# Mutating a minibinder against polyamine-modulated factor 1-binding protein 1-like from Passeridae

Target sequence: MAENMKKIQEARDEVTSLSENITEEIDRIKEAQNHTAQKIKELAASIKKLEEDLKKLRQDAAKWKEESSNEISQQLEALLEETKRELQKMGEQQEMRKAMLEQLVTEITNKVNEQMSWLR

Starting binder: SKLKEISKLQDKSPELADKVAAQIAIARKSAKAPKPDLKKVLAELKELHKLVKEMGDTLDAIGEVAAS

Folding the sequences together gives this model.
């Protein structure tokens, strides 16, 4: 009788400790997700400023009317546009990733809550 | 285990984002120089594109772990 009660309490303590550890990991993941999303927004703003700088550079270079300047200017534009597209795609995928992580968090939270209720 | 794997991959993202930000700043400085060198700016944009791809690959890996 007393041995069974001790085993039940030890199981409760282990589940409680695991629940606290999982909750801490979940909070860290949510904070990291928000931090990354903010970083992507900041990068998008910075690359837009770079685009403005390059547009002025290309206008100034056009005044020199050099053949090699035109070829390099076209390569700059193409590379910038590809980089902007990759950043935009990264932002869109970050929103999809947020939904996937929220699903995972819900599944883990439900599992932990079920284990906690069994111990009551 | 999934949560730990996701956390490890997420730790890489700020480092790569900082590298991308630094590379944008390098390219901006070169583009605004009094005598800009278009070939230098192009090389700096190539490095920027590479870093953005690396960051995107890291973030894609997080999604793959979450979906598995």

None of these binders was made or assayed; all structures and binding effects are computed predictions.

## Ile24→Leu and Ile62→Met

In the starting binder, the first reference, Ile24 of helix 1 lay against the target's Ser46, Ile47 and Leu50, and Ile62 of helix 2 against its Arg97. The predicted outcome of Ile24→Leu with Ile62→Met was a large loss of engagement. The mutant could not be placed reliably on the target, so its contacts offered no explanation. Both isoleucines were retained.

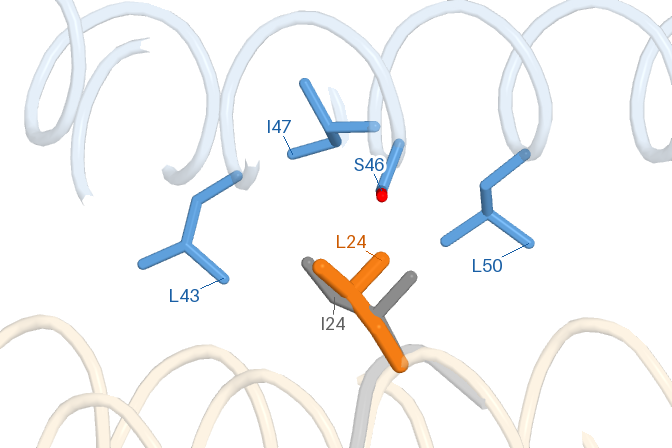
Ile24→Leu beside target Leu43, Ser46, Ile47 and Leu50, with the old side chain gray, the new one orange and target residues blue. These views use one predicted model apiece and draw its polar contacts as dashes; some don't hold up in repeat predictions, and the text doesn't count them.

## Ala21→Ser and Lys39→His

Binder Ala21 only grazed target Leu43, while binder Lys39 rested on target Ile72. Carrying Ala21→Ser and Lys39→His, the binder was predicted to attach about as firmly as the reference. Both contacts persisted, suggesting that the one with Ile72 did not need lysine's charge. Neither mutation was kept.

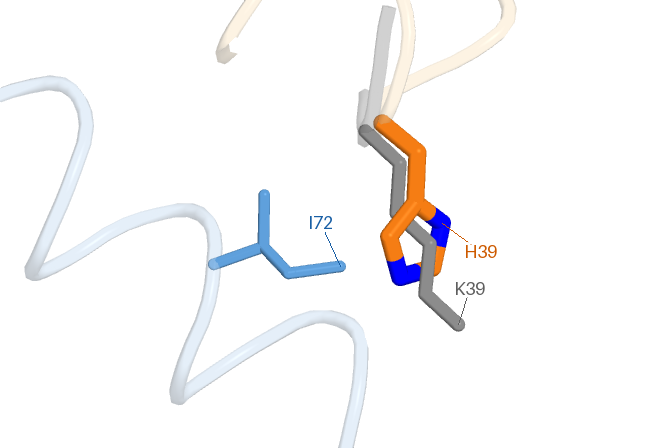
Binder Lys39→His beside target Ile72.

## Pro14→Phe, Ala17→Glu and Val41→Ile

The binder's Pro14, Ala17 and Val41 touched the target's His35, Lys39 and Leu76, respectively. Swapping in Phe, Glu and Ile gave a stronger predicted binder, which became the reference. Phe14 covered target Ala32 as well as His35, Glu17 hydrogen-bonded to target Thr36 while lying along Lys39, and Ile41 stayed on Leu76. The broader ring and the new hydrogen bond may have outweighed the loss of binder Asp18's salt bridge to target Lys39, though their contributions could not be separated.

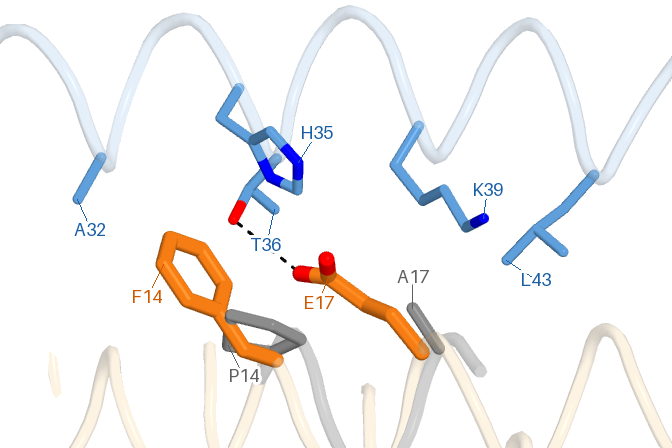
Ala17→Glu and Pro14→Phe near target Ala32, His35, Thr36 and Lys39.

## Glu17→Tyr and Ile41→Tyr

Binder Glu17 contacted target Thr36 and Lys39, and Ile41 sat on target Leu76. The mutant with tyrosine at both positions was expected to bind less avidly than the reference. Tyr17 reached target Leu43 and hydrogen-bonded to Glu42 but abandoned Thr36, while Tyr41 added target Leu57. Binder Ile24 and Ala27 lost contact with target Ile47 and Leu50, respectively, so the bulky rings may have disturbed the fit between them. Both were discarded.

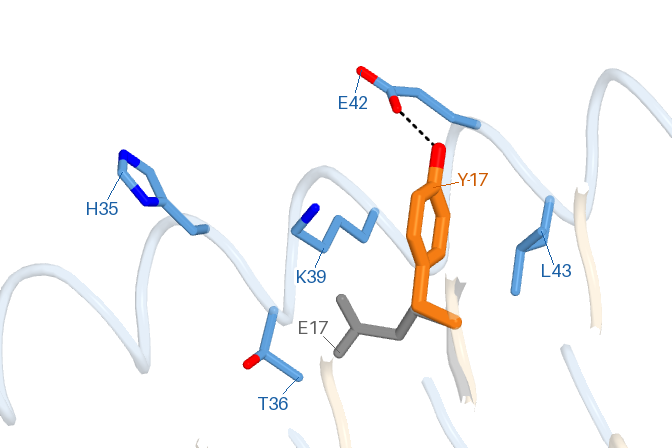
Glu17→Tyr among target Thr36, Lys39, Glu42 and Leu43.

## Gly56→Asp and Gly63→Ala

Both helix 2 glycines brushed target Arg97, with Gly56 also near Met90 and Gly63 near Met100. After Gly56→Asp and Gly63→Ala, predicted affinity was roughly on a par with the reference. Asp56 met Met90 and formed a salt bridge with Arg97, and Ala63 met Met100. Lost contacts with target Arg28, Glu82 and Glu86 possibly offset these gains. The glycines stayed.

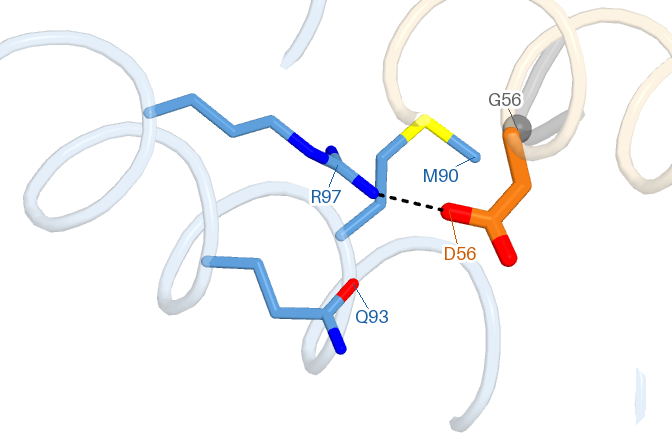
Gly56→Asp near target Met90, Gln93 and Arg97.

## Ser7→Val and Leu45→Gln

Binder Ser7 hydrogen-bonded to target Arg28, and Leu45 lay on target Leu76 and Leu79. The Ser7→Val, Leu45→Gln mutant was classified as about neutral for predicted affinity. Val7 traded the hydrogen bond for packing against Arg28 and Ile29, while Gln45 kept both leucines and added target Leu80. Extra contact may have compensated for putting a polar amide among nonpolar groups. The reference stood.

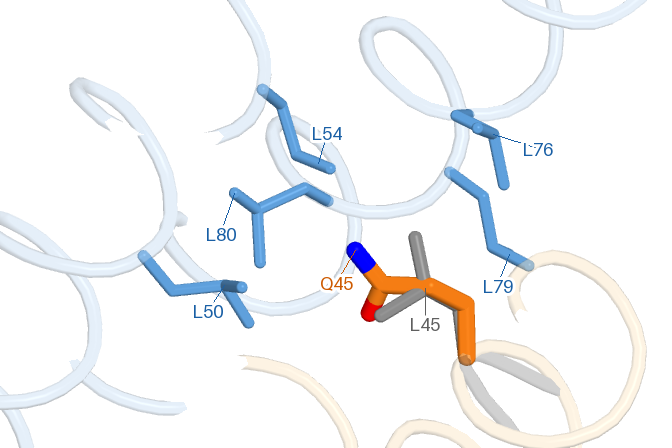
Leu45→Gln among target Leu76, Leu79 and Leu80.

## Ile6→Thr and Leu38→Arg

Binder Ile6 touched target Ile29 and Leu101, while Leu38, early in helix 2, touched target Leu57, Ser69 and Ile72. The computed outcome of Ile6→Thr with Leu38→Arg was essentially no change in engagement. Thr6 lost Leu101. Arg38 kept leucine's partners, reached Leu76, hydrogen-bonded to Ser69 and paired with target Glu66. Such polar bonds may only repay the cost of shedding water. Neither mutation was adopted.

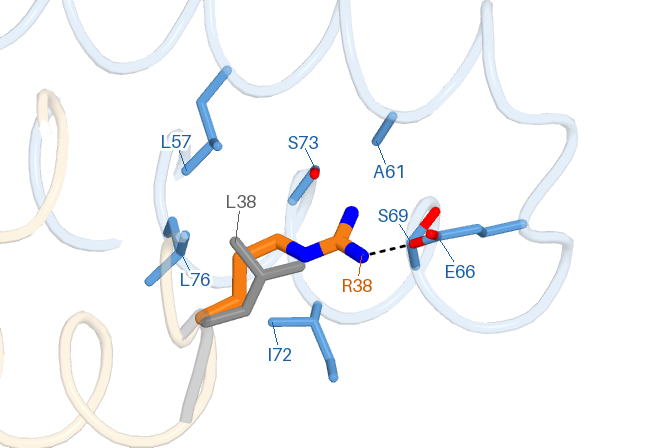
Leu38→Arg near target Leu57, Glu66, Ser69, Ile72 and Leu76.

## Phe14→Thr and Glu17→Thr

Binder Phe14 covered target Ala32 and His35, next to Glu17's hydrogen bond with target Thr36. Carrying threonine at both positions, the binder was predicted to attach less firmly. Thr14 scarcely reached His35, and Thr17 retained only target Lys39. These short, branched side chains probably could not span the gap to the target helix, and both were dropped.

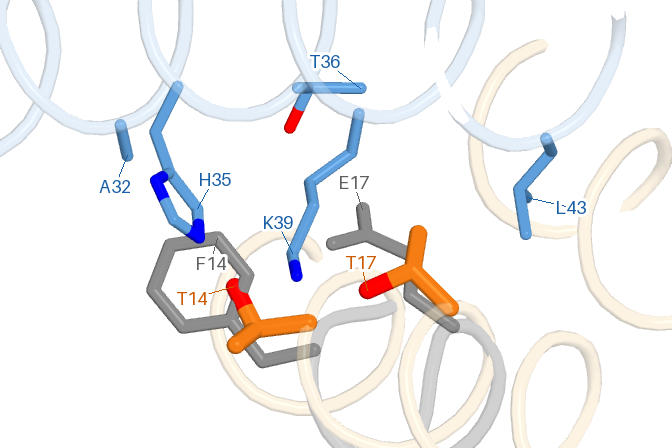
Glu17→Thr and Phe14→Thr facing target Ala32, His35, Thr36 and Lys39.

## Val20→Gly, Ala31→Leu and Leu59→Ile

Binder Val20 rested on target Leu43, and Ala31 skimmed Asp53 and Leu54. Binder Leu59 touched target Thr36, Met90 and Arg97, its backbone hydrogen-bonding to the last. Swapping in Gly, Leu and Ile left a much weaker predicted binder. Leu31 pressed against Asp53 and Leu54, but Gly20 nearly lost Leu43 and Ile59 kept only Met90. Lost packing and glycine's tendency to destabilize helices were plausible causes. All three were set aside.

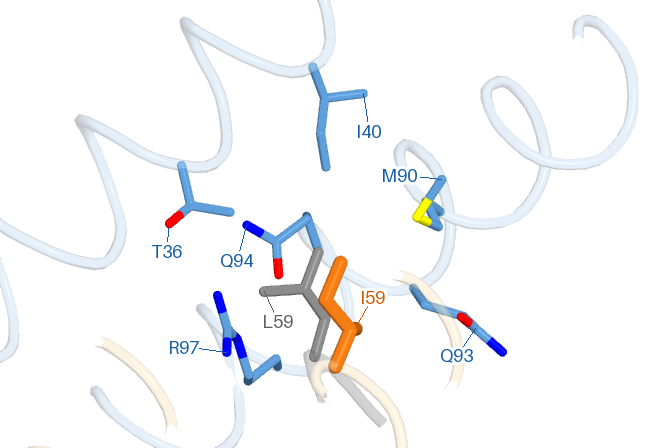
Leu59→Ile near target Thr36, Met90 and Arg97.

## Ser7→Arg and Leu48→Ile

Binder Ser7 hydrogen-bonded to target Arg28, and Leu48 lay against target Thr83. The Ser7→Arg, Leu48→Ile mutant was expected to bind more avidly, and it became the reference. Arg7 lay along target Glu25, Arg28 and Ile29 and formed a salt bridge with Glu25, despite the like charge of Arg28 nearby. Ile48 made only glancing contacts, but binder Ile41 now reached target Leu54 and binder Leu38 shifted toward target Trp64. Either the salt bridge or this repacking could have helped.

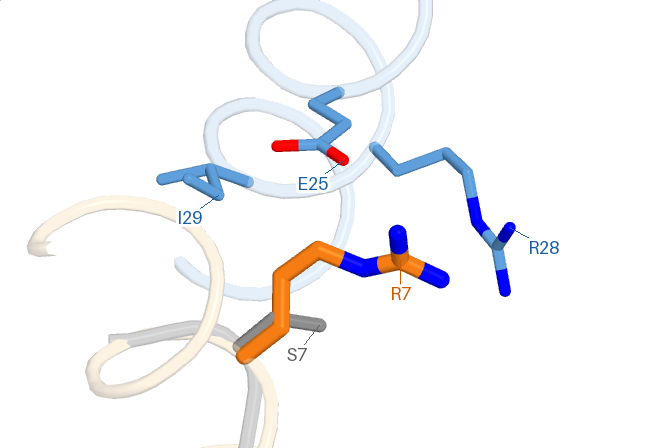
Ser7→Arg beside target Glu25, Arg28 and Ile29.

## Leu3→Ile and Lys46→Glu

Binder Leu3 touched target Ile29 and Ile108, and Lys46 leaned on target Leu79. After Leu3→Ile and Lys46→Glu, the binder showed approximate parity with the reference in predicted affinity. Ile3 kept its partners and added target Glu25, whereas Glu46 drew back from Leu79. These small changes may have balanced, and neither was retained.

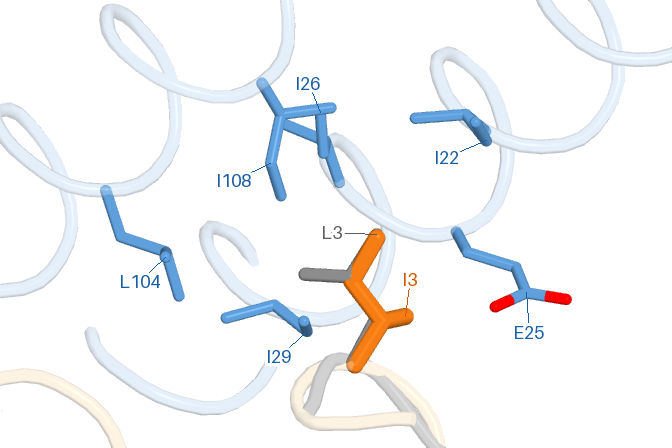
Leu3→Ile near target Glu25, Ile29 and Ile108.

## Leu38→Ala and Met55→Leu

Binder Leu38 now touched Trp64 in a target loop, and Met55 contacted target Ile40, Leu43 and Met90. The Leu38→Ala, Met55→Leu mutant was classified as affinity-enhancing by prediction and became the reference. Ala38 still met Trp64, Leu55 kept only Met90, and binder Lys53 gained a salt bridge with target Glu86. The contacts did not readily explain the gain, although the more compact side chains may have eased the fit.

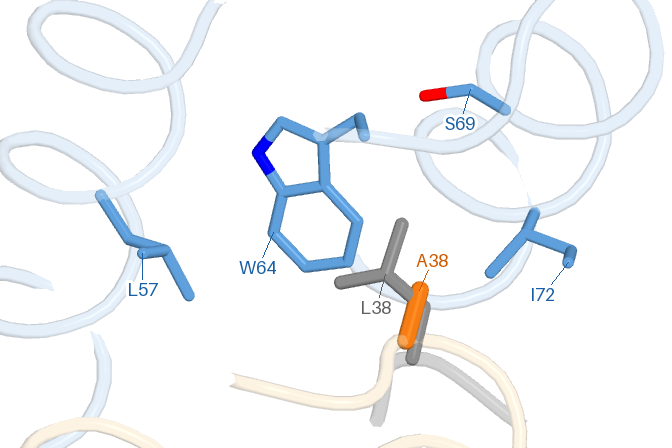
Leu38→Ala near target Leu57, Trp64, Ser69 and Ile72.

## Ala31→Ser, Gly56→Asp and Gly63→Ala

Binder Ala31 lay at the fringe of target Asp53, Leu54 and Leu57, while the glycines still skirted target Met90, Arg97 and Met100. The predicted outcome of these three mutations was little change in engagement. Ser31 remained peripheral. Asp56 again paired with Arg97 and Ala63 touched Met100, but binder Leu59 lost its backbone hydrogen bond to Arg97, perhaps an even exchange. The reference was unchanged.

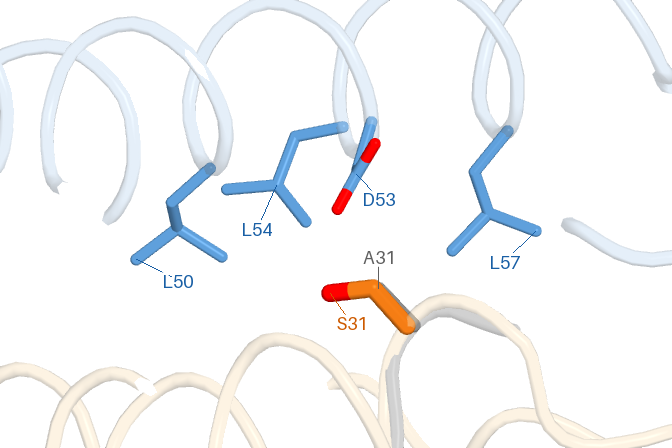
Ala31→Ser near target Leu50, Asp53, Leu54 and Leu57.

## Gly56→Asp and Gly63→Ala with Ala31 unchanged

The same binder glycines, in light contact with target Met90, Arg97 and Met100, were next mutated on their own. Carrying Asp56 and Ala63, the binder was predicted to attach with nearly equal firmness. The Arg97 salt bridge reappeared, while those from binder Arg7 to target Glu25 and binder Lys53 to target Glu86 vanished. Because binder Asp60 already paired with Arg97, another acid may have had little to add. The glycines again stayed.

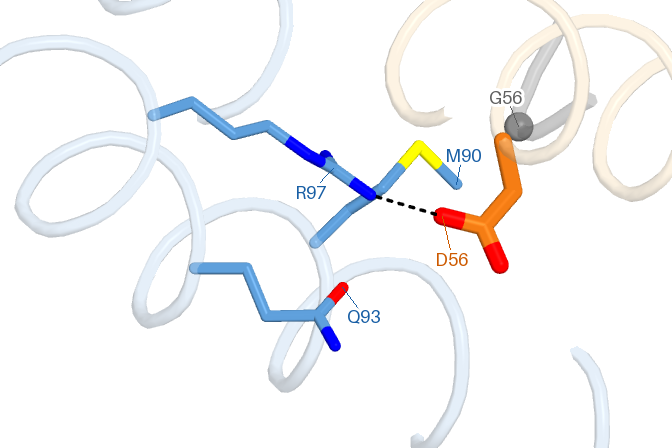
Gly56→Asp facing target Met90, Gln93 and Arg97.

## Glu17→Ala and Ile48→Leu

Binder Glu17 engaged target Thr36 and Lys39, while Ile48 grazed target Ile47, Leu50 and Thr83. Swapping the original Ala and Leu back in gave a weaker predicted binder. Ala17 lost the Thr36 hydrogen bond. Leu48 regained Thr83, but binder Ile41 and Leu45 parted from target Leu54 and Leu80, respectively. Either reversion could have been responsible, and neither was kept.

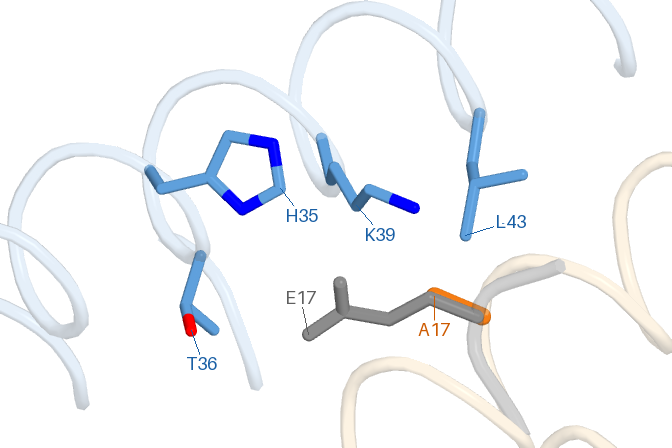
Glu17→Ala facing target Thr36, Lys39 and Leu43.

## Ala38→Leu and Ile41→Ala

Binder Ala38 touched target Trp64, and Ile41 touched target Leu54. The Ala38→Leu, Ile41→Ala mutant was expected to bind less avidly than the reference. Leu38 left Trp64 for target Leu57, Arg58, Ala61, Ser69 and Ile72, while Ala41 exchanged Leu54 for Leu76. The wider contacts at position 38 may have reflected a shifted helix rather than a better fit. Both mutations were discarded.

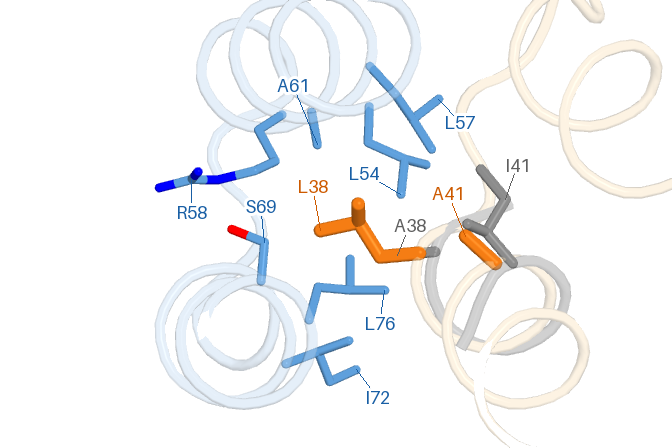
Ala38→Leu and Ile41→Ala among target Leu54, Leu57, Ile72 and Leu76.

## Glu17→Asp and Ala27→Val

Binder Glu17 hydrogen-bonded to target Thr36, and Ala27 sat on target Leu50. After Glu17→Asp and Ala27→Val, the binder showed a loss in predicted affinity. Val27 stayed on Leu50, while Asp17 touched only target Lys39. Aspartate preserved the charge but was a methylene shorter, suggesting that reach mattered, although crowding by valine could not be excluded. The reference stood.

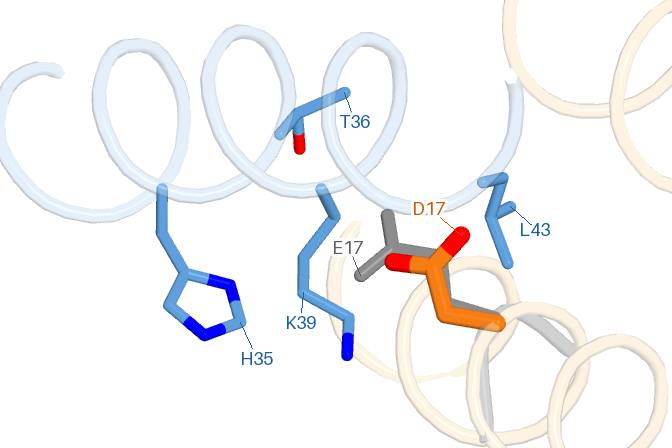
Glu17→Asp near target His35, Thr36 and Lys39.

## Ile48→Leu, Leu59→Gln and Gly63→Leu

Binder Ile48 lay loosely by target Thr83, Leu59 rested on Thr36 and Met90, and Gly63 skirted Arg97 and Met100. The Ile48→Leu, Leu59→Gln, Gly63→Leu mutant was classified as affinity-reducing by prediction. Gln59 hydrogen-bonded to target Gln33 and Gln94 and kept the backbone bond to Arg97, but left Thr36 and Met90. Leu63 settled on Arg97 and Met100. Leu48 was again accompanied by lost contacts with target Leu54 and Leu80. The new bonds apparently did not repay the lost packing, and nothing was carried forward.

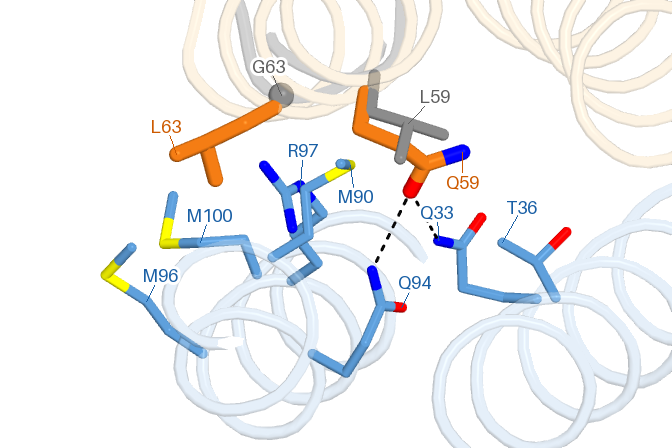
Leu59→Gln and Gly63→Leu near target Gln33, Gln94, Arg97 and Met100.

## The final binder

The best design was the reference established by Leu38→Ala and Met55→Leu, which also carried Ser7→Arg, Pro14→Phe, Ala17→Glu, Val41→Ile and Leu48→Ile. It had a confidently modelled interface and was predicted to bind far better than the starting binder.

Final sequence: SKLKEIRKLQDKSFELEDKVAAQIAIARKSAKAPKPDAKKILAELKEIHKLVKELGDTLDAIGEVAAS

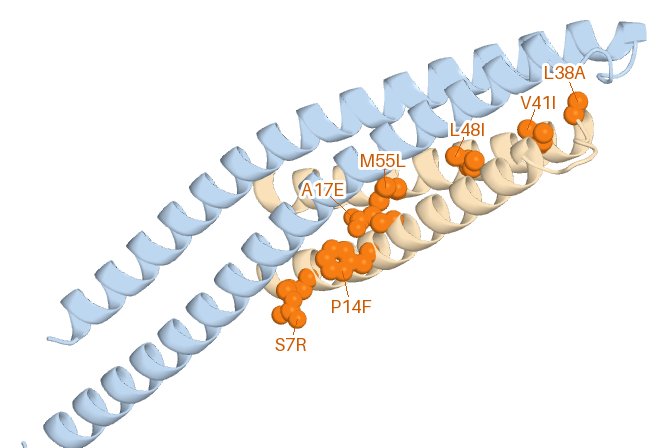
The final complex, with the target pale blue, the binder pale orange and side chains that differ from the start as orange spheres.

## What the target wants from a binder

The predictions favored a long, largely nonpolar interface, though no mutation was examined alone. On binder helix 1, Leu3 and Ile6 covered target Ile29, Phe14 covered Ala32 and His35, and Val20, Ile24 and Ala27 followed Leu43, Ile47 and Leu50. On helix 2, Ile41 met target Leu54, Leu42 and Leu45 met Leu76, Val52 met Leu87, and Leu55 and Leu59 met Met90. Alanine at binder position 38 and isoleucine at 48 belonged to the favored combination despite their modest contacts.

Among polar residues, the best-supported preference was binder Glu17, long enough to hydrogen-bond to target Thr36. Mutants with Tyr, Thr, Ala or Asp there all lacked that bond and fell in predicted affinity. Salt bridges from binder Arg7, Arg28, Lys53 and Asp60 to target Glu25, Asp53, Glu86 and Arg97, respectively, completed the interface, although mutants adding bridges from positions 38 or 56 brought no predicted gain.

The predictions disfavored mutants that shrank binder Phe14 or Val20, put Tyr or Ala at 41, or replaced Leu59 with Ile or Gln. They also argued against changing Ile24 and Ile62 together: even conservative substitutions there left no reliable model of the complex.